Side-chain substitutions in a minibinder against SecA

The target is the preprotein translocase subunit SecA from Bacillaceae.

Target sequence: MNVVHFYENKTSLLNQLLVRIPAIDDNIHIKGRKAKVVEIIQVDDHKYHVNVIFEKITKKQPLTKDLGKKKR

Starting binder sequence: SLFSAEEFEAAYDEVLEDYIEEIPDDEDNDDALFQNSINIAADAYLEKKLGATMDDVPEDLFFELAPIILAVYNKIEAKFRAAWARKRG

Co-folded model of the target and the binder:
């Protein structure tokens, strides 16, 4: 089981515990937003930093309508 | 150890049915759904235990928690798969 720290550029997003590490070019969801994995760095045994870029938002509107629920 | 496998399994049991109920009907990636359920339970467990979230705790606590989760991994996976199967019909 791995500790994975997700970043957008140099901005920390969240941490997750994952058995499998996403691959470069994978599409994933982070806090309900679509993101693409662009960089994976193993920084220690069972510890990874994963950089993503988010899908462009063409309009200002909420990505989720259930504001009372946490997204991981 | 600060964490307990029995305590984590209880925290997982507390979140599982609500989590399953919230999954959209068109979602079918059961491996990703299971991994997400673990992280939801871990966040709830850390909140009860420490008053903190996974995004706020020191990294060392993740490395302490990981073997605790692994000690009950087969049990919680069986629970997830049973609950997921009931939802799918």
């Amino acid at each position: 089981m791995n500790v994975v720290h997700f970043y957008e550029n140099k901005t920390s997003l969240l941490n997750q515990l994952l058995v499998r590490i996403p691959a470069i070019d994978d599409n994933i969801h982070i806090k309900g937003r679509k993101a693409k994995v662009v960089e994976i760095i193993q920084v220690d045994d069972h510890k990874y930093h994963v950089n993503v870029i988010f899908e462009k938002i063409t309009k200002k509107q909420p990505l989720t309508k259930d504001l009372g629920k946490k997204k991981r | 150890s600060l964490f307990s496998a029995e305590e984590f399994e209880a925290a997982y049991d507390e979140v599982l049915e609500d989590y399953i109920e919230e999954i959209p009907d068109d979602e079918d990636n059961d491996d990703a759904l299971f991994q997400n359920s673990i992280n939801i339970a871990a966040d709830a467990y850390l909140e009860k235990k420490l008053g903190a979230t996974m995004d706020d705790v020191p990294e060392d606590l993740f490395f302490e928690l990981a073997p605790i989760i692994l000690a009950v991994y087969n049990k919680i996976e069986a629970k997830f798969r049973a609950a997921w199967a009931r939802k799918r019909g």

Every structure and every effect on binding described here comes from a calculation, and none from an experiment.

Round 1. We begin with p.Asp55Asn, in a loop of the binder. Asp55 rests against target Leu14, hydrogen-bonds to the backbone of target Asn15 and forms a salt bridge with target Arg72. Predicted binding is weaker, so the starting design remains our baseline, the best design so far. The variant cannot be placed reliably on the target. Since asparagine is nearly the same shape as aspartate but neutral, the missing charge is a likely cause.

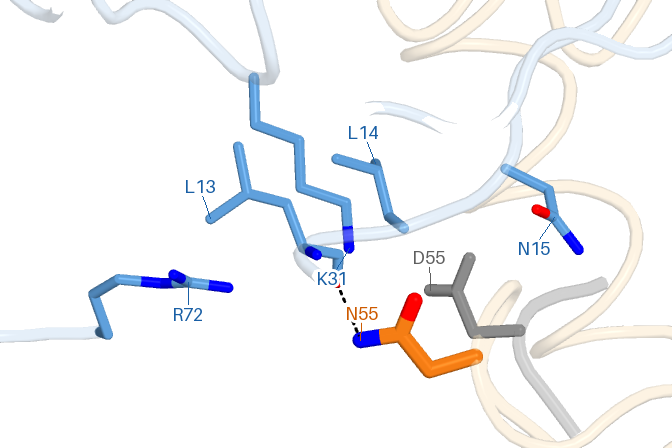
The p.Asp55Asn site, with the old side chain in gray, the new one in orange, and target residues including Leu14, Asn15 and Arg72 in blue. Throughout, dashed lines are the polar contacts of just the one model drawn; the discussion ignores those that don't recur across predictions.

Round 2. Next is p.Leu65Pro, in the binder's third helix, where leucine only grazes target Leu17. Predicted affinity decreases, and we keep the leucine. There is no trustworthy model of this complex to inspect. Proline lacks the backbone NH that a helix uses for hydrogen bonding, so the cost may come from distorting the helix.

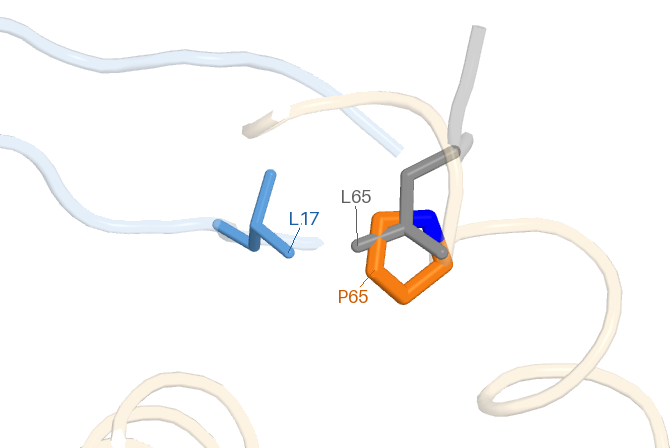
The p.Leu65Pro substitution beside target Leu17.

Round 3. One position along, p.Ala66Glu replaces a methyl group that sits against target Met1. This is predicted to weaken binding, and the baseline stands. The bound arrangement is uncertain, but a long, charged side chain plausibly fits poorly where a small one meets methionine.

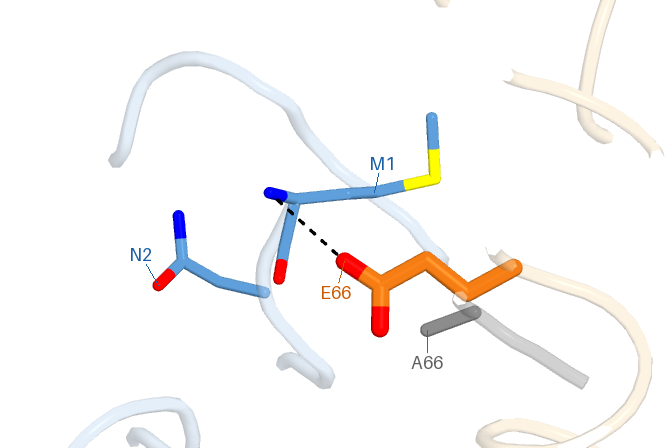
The p.Ala66Glu substitution with target Met1 and Asn2.

Round 4. With p.Glu59Asp, we shorten an acid in the third helix that lies against target Lys47 and pairs with its charge. Predicted affinity increases greatly, and this variant becomes the baseline. Asp59 keeps those interactions and adds a hydrogen bond to target His5, although binder Gln35 loses its hydrogen bond to the backbone of target Val19. The shorter side chain seems to hold the carboxylate where it can serve both His5 and Lys47.

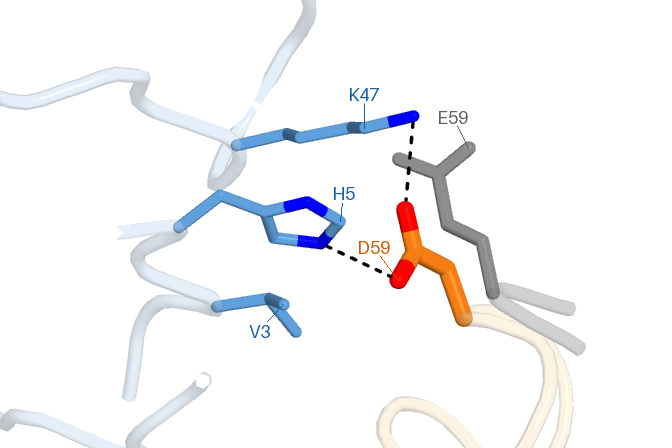
The p.Glu59Asp substitution among target Val3, His5 and Lys47.

Round 5. In the binder's second helix, p.Ile40Met changes a residue in contact with target Arg72. The substitution is predicted to boost binding, so Met40 joins Asp59 in the baseline. Methionine touches the same arginine, which leaves the gain without a clear explanation in the contacts. Its flexible, unbranched chain may simply settle better along the arginine.

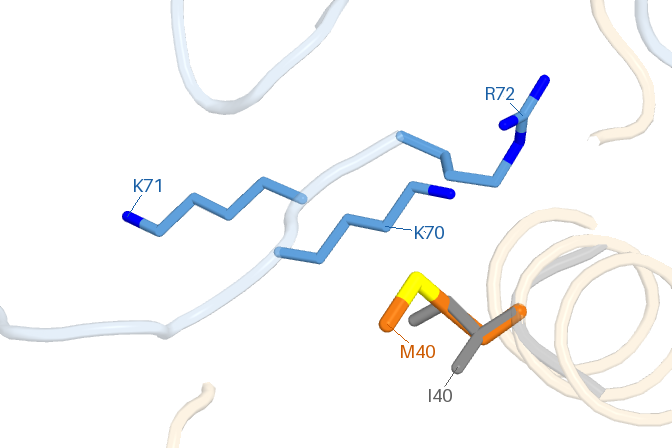
The p.Ile40Met substitution near target Lys70, Lys71 and Arg72.

Round 6. We return to the alanine against target Met1, this time with p.Ala66Ser. Predicted affinity is essentially unchanged, and alanine stays. Serine maintains the contact and adds a hydrogen bond to the Met1 backbone. A small side chain appears to be tolerated, while the new bond may only repay the cost of taking a hydroxyl out of water.

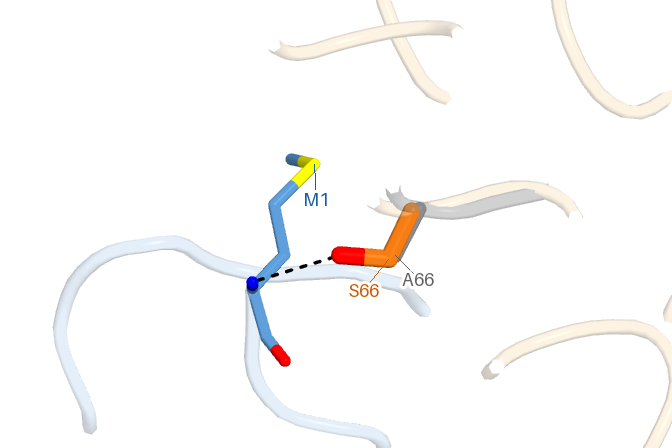
The p.Ala66Ser substitution next to target Met1.

Round 7. Now consider p.Phe63Val, in the third helix, where the ring lies against target Val3 and His46. Predicted binding is weaker, and we retain phenylalanine. Valine makes no consistent contact with the target. It is probably too short to reach the surface that the ring covers.

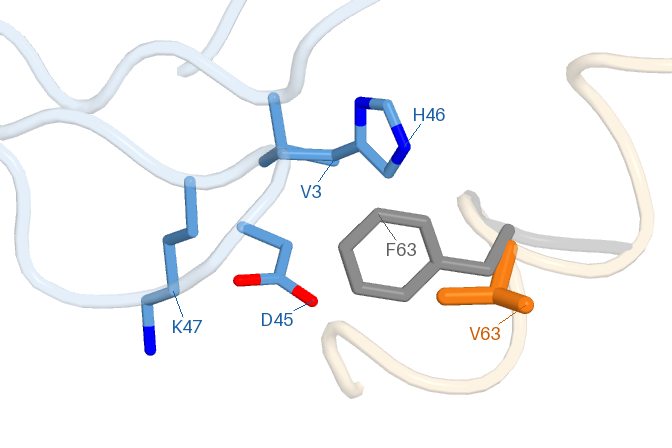
The p.Phe63Val substitution with target Val3, Asp45, His46 and Lys47.

Round 8. The substitution p.Asp59Leu puts a hydrocarbon in place of the carboxylate that engages target His5 and Lys47. Predicted affinity decreases sharply, so Asp59 stays. The calculation yields no dependable placement for this variant. Leucine's side chain can neither accept a hydrogen bond nor pair with a charge, which suggests that this site depends on polar interactions.

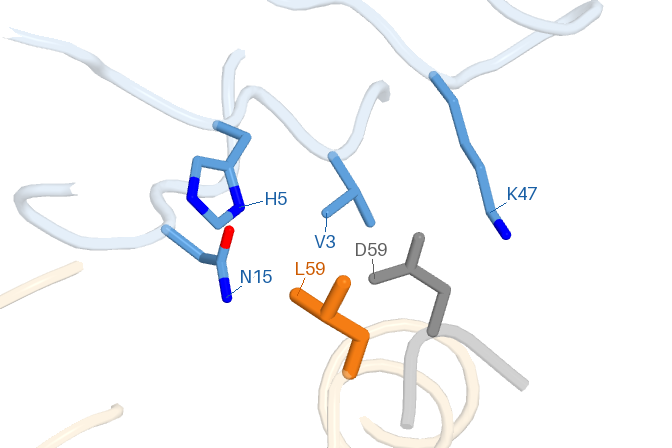
The p.Asp59Leu substitution near target Val3, His5, Asn15 and Lys47.

Round 9. Over in the first helix, p.Glu22Asp shortens a residue that both leans on target Lys69 and forms a salt bridge with it. Predicted binding is about the same, and the baseline keeps glutamate. Asp22 holds the salt bridge but gives up the packing, so that packing probably contributes little. Here, unlike at binder position 59, either acid seems to serve equally well.

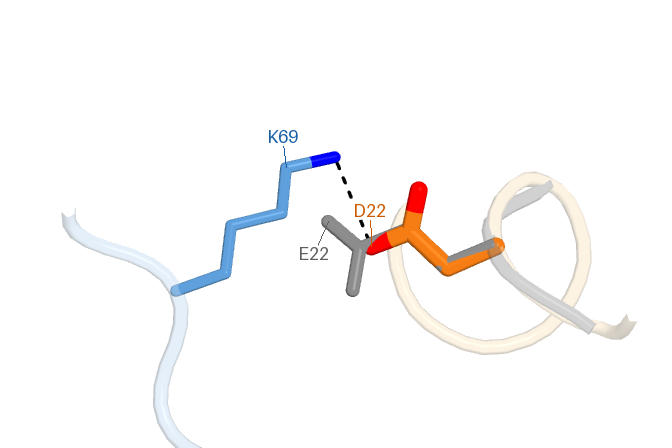
The p.Glu22Asp substitution beside target Lys69.

Round 10. With p.Phe62Trp, we enlarge a third-helix ring that contacts Val3, Asn15 and Leu17 on the target's strands. This is predicted to diminish binding substantially, and it is not carried forward. Tryptophan still meets Val3 and Leu17 but no longer Asn15, and the backbone hydrogen bond between binder Met54 and target Asn15 disappears. The larger ring may wedge the neighboring binder loop away from the strand.

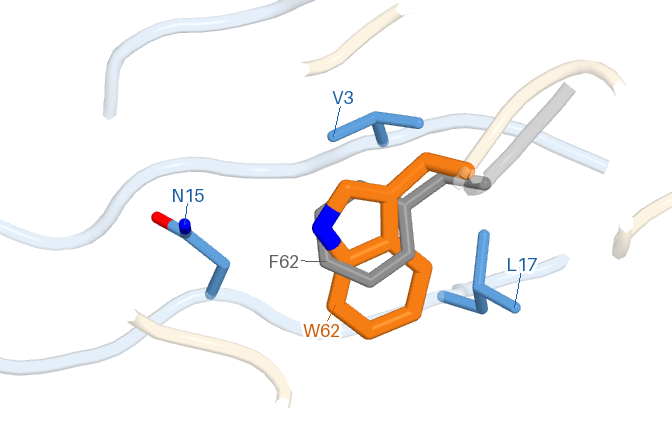
The p.Phe62Trp substitution among target Val3, Asn15 and Leu17.

Round 11. In a binder loop, p.Glu27Asn removes the charge from a residue that just brushes target His29. Predicted affinity holds roughly steady, and the baseline is unchanged. Asparagine's contact with the histidine is just as marginal, as we might expect of a position on the fringe of the interface.

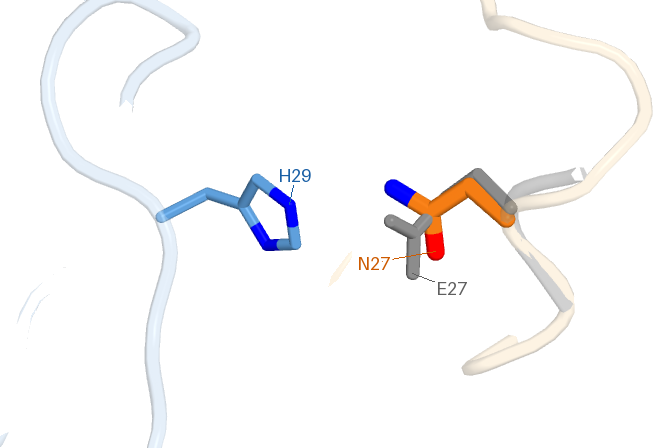
The p.Glu27Asn substitution with target His29.

Round 12. Next, p.Ala66Leu brings a larger nonpolar group to the position facing target Met1. Predicted binding is much weaker, so alanine remains. Leucine reaches target Met1, Val3 and Leu17, and binder Met54 gains contact with Leu17 as well. However, binder Asp43 loses its salt bridge to target Arg72, and binder Asp59 loses its hydrogen bond to target His5. Taken with the glutamate and serine variants, this suggests a tight space, where added bulk shifts the binder at the expense of polar bonds elsewhere.

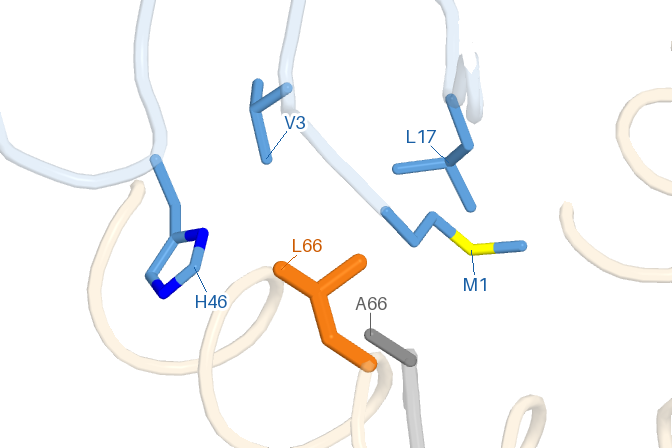
The p.Ala66Leu substitution with target Met1, Val3, Leu17 and His46.

Round 13. The substitution p.Phe62Leu exchanges the ring against target Val3, Asn15 and Leu17 for a smaller aliphatic group. It is predicted to strengthen binding, and Leu62 enters the baseline alongside Met40 and Asp59. Leucine itself rests only on Val3, while binder Met54 now contacts target Leu17. Binder Asp59 loses its packing against target Lys47 but keeps the salt bridge. Given the tryptophan result, a reasonable reading is that less bulk here lets the surrounding residues seat more comfortably.

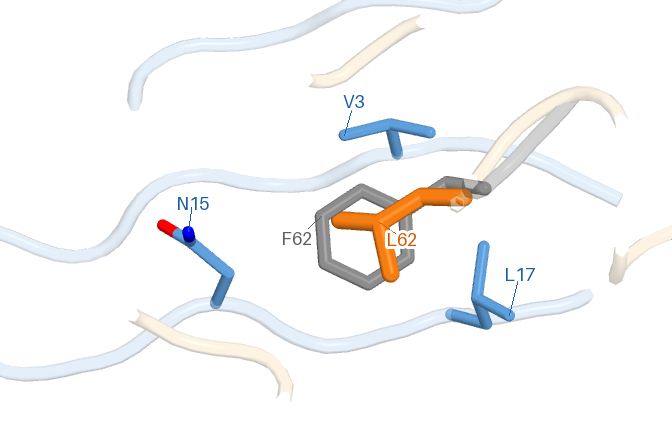
The p.Phe62Leu substitution beside target Val3, Asn15 and Leu17.

Round 14. Next door, p.Phe63Glu replaces a ring that, in the current baseline, touches target Val3, His46 and Lys47. Predicted affinity decreases, and phenylalanine stays. Glutamate trades that packing for a salt bridge to Lys47. Elsewhere, binder Asp59 regains its packing against Lys47, and binder Asn36 comes to rest against target Arg72 as binder Asp43 ceases to. As with valine, losing the ring's broad surface is the likely cost, and a new charge pair apparently cannot cover it.

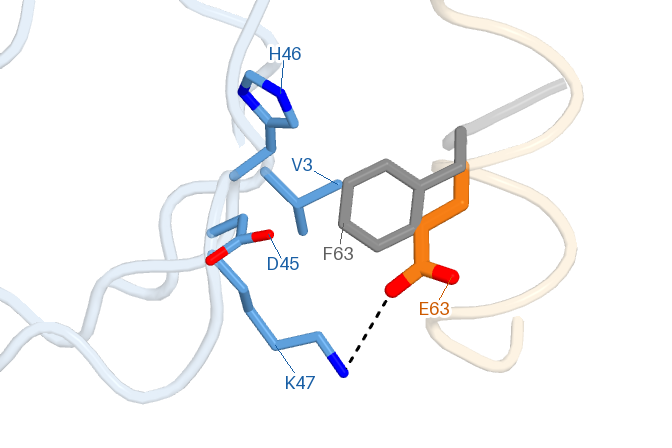
The p.Phe63Glu substitution near target Val3, Asp45, His46 and Lys47.

Round 15. Back in the binder loop, p.Asp55Leu alters the residue that contacts target Leu14, the Asn15 backbone and Arg72. This is predicted to weaken binding severely, and we keep aspartate. Leucine still touches Leu14, but the hydrogen bond and salt bridge are gone. Target Arg72 also loses its contacts with binder Met40 and Asp43, including the Asp43 salt bridge. Asp55 may therefore hold the arginine where the second helix can reach it.

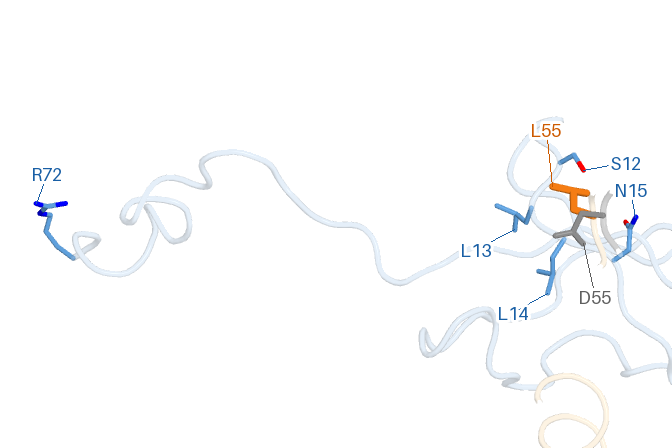
The p.Asp55Leu substitution with nearby target residues, including Leu14, Asn15 and Arg72.

Round 16. At the same position, p.Asp55Gln puts a neutral amide in place of the acid that engages target Leu14, Asn15 and Arg72. Predicted binding is far weaker, leaving the baseline as it is. Glutamine stays against Leu14 and hydrogen-bonds to the backbone and side chain of target Ser12, abandoning Asn15 and Arg72. Binder Met40 and Asp43 again lose hold of the arginine. Asparagine, leucine and glutamine all lack a negative charge, which points to that charge as the important feature.

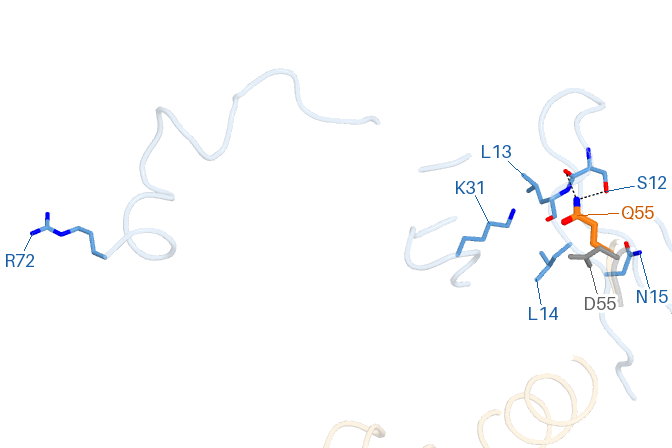
The p.Asp55Gln substitution with target residues including Ser12, Leu14, Asn15 and Arg72.

Round 17. We move to the second helix for p.Asn39Met. The asparagine lies against target Gln16 and hydrogen-bonds to the backbone of target Leu17. The substitution is predicted to diminish binding and is set aside. Methionine touches both residues but loses the hydrogen bond. An exposed backbone group on a strand is probably better served by a polar partner than by added nonpolar contact.

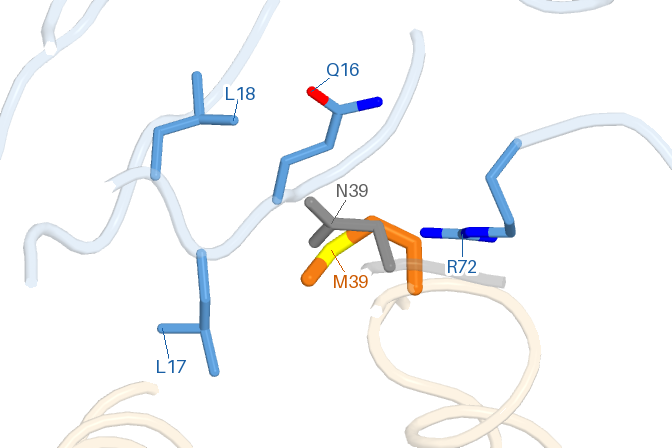
The p.Asn39Met substitution near target Gln16, Leu17, Leu18 and Arg72.

Round 18. With p.Leu62Gln, the leucine resting on target Val3 becomes a polar residue of similar size. Predicted affinity decreases steeply, so leucine stays. Glutamine still contacts Val3, but binder Met54 loses its backbone hydrogen bond to target Asn15, just as it does with tryptophan. Burying an amide beside valine is likely costly, and the variants together suggest that this position needs both moderate size and nonpolar character.

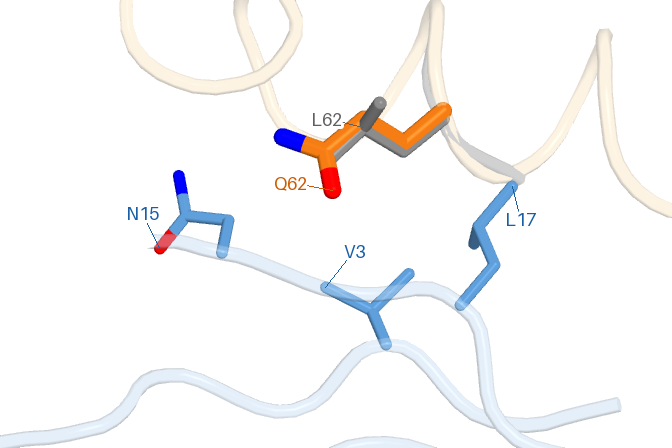
The p.Leu62Gln substitution among target Val3, Asn15 and Leu17.

Round 19. Further along the third helix, p.Ile69Val trims a carbon from a side chain that touches target Met1. There is no appreciable change in predicted binding, and the baseline retains isoleucine. Valine still reaches Met1, so the extra carbon seems dispensable.

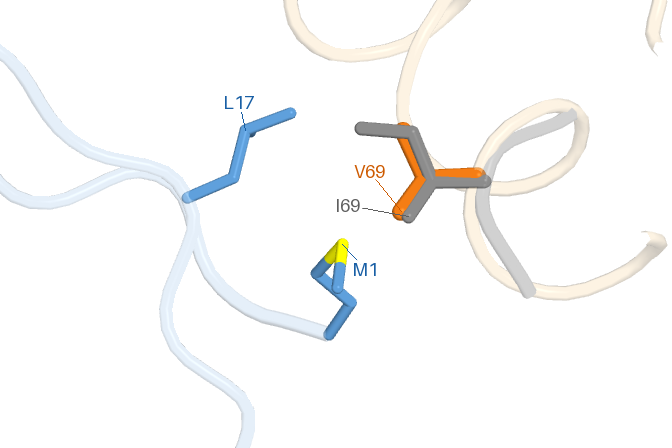
The p.Ile69Val substitution with target Met1 and Leu17.

The best design in this series is p.Ile40Met/p.Glu59Asp/p.Phe62Leu. Its predicted binding is much stronger than that of the starting design, and its interface is modelled with confidence.

Final binder sequence: SLFSAEEFEAAYDEVLEDYIEEIPDDEDNDDALFQNSINMAADAYLEKKLGATMDDVPDDLLFELAPIILAVYNKIEAKFRAAWARKRG

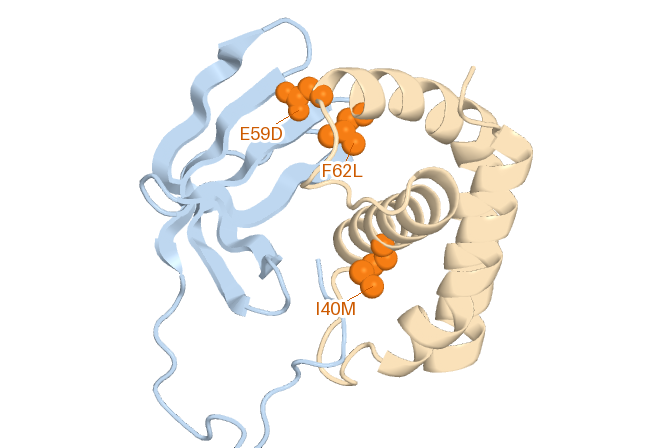
The whole final complex, with the target in pale blue, the binder in pale orange and the side chains that differ from the start as orange spheres.

So what does this target want from a binder? The predictions favor short, well-placed acids at binder positions 55 and 59. Asp55 links the target's Asn15 backbone and Arg72, while Asp59 links target His5 and Lys47. Binder Asp43 and Met40 also gather around Arg72, with methionine preferred to isoleucine. Along the target strand, the favored design keeps hydrogen bonds from binder Asn39 to the Leu17 backbone and from the backbone of binder Met54 to Asn15.

On the binder's third helix, the predictions favor nonpolar side chains matched to the available room: a medium-sized leucine at 62 against target Val3, a broad phenylalanine at 63 across target Val3, His46 and Lys47, and a small residue at 66, where serine does about as well as alanine. Binder Ile69, Leu70 and Tyr73 complete the packing around target Met1. Binder positions 22, 27 and 69 tolerate the modest substitutions tried.

The predictions argue against neutralizing binder position 55 or 59, crowding 62 or 66, making 62 polar, removing the ring at 63, giving up the hydrogen bond at 39, or putting proline at 65 within the helix. Above all, they favor side chains that fit without disturbing the key polar bonds, even over alternatives that touch more of the target.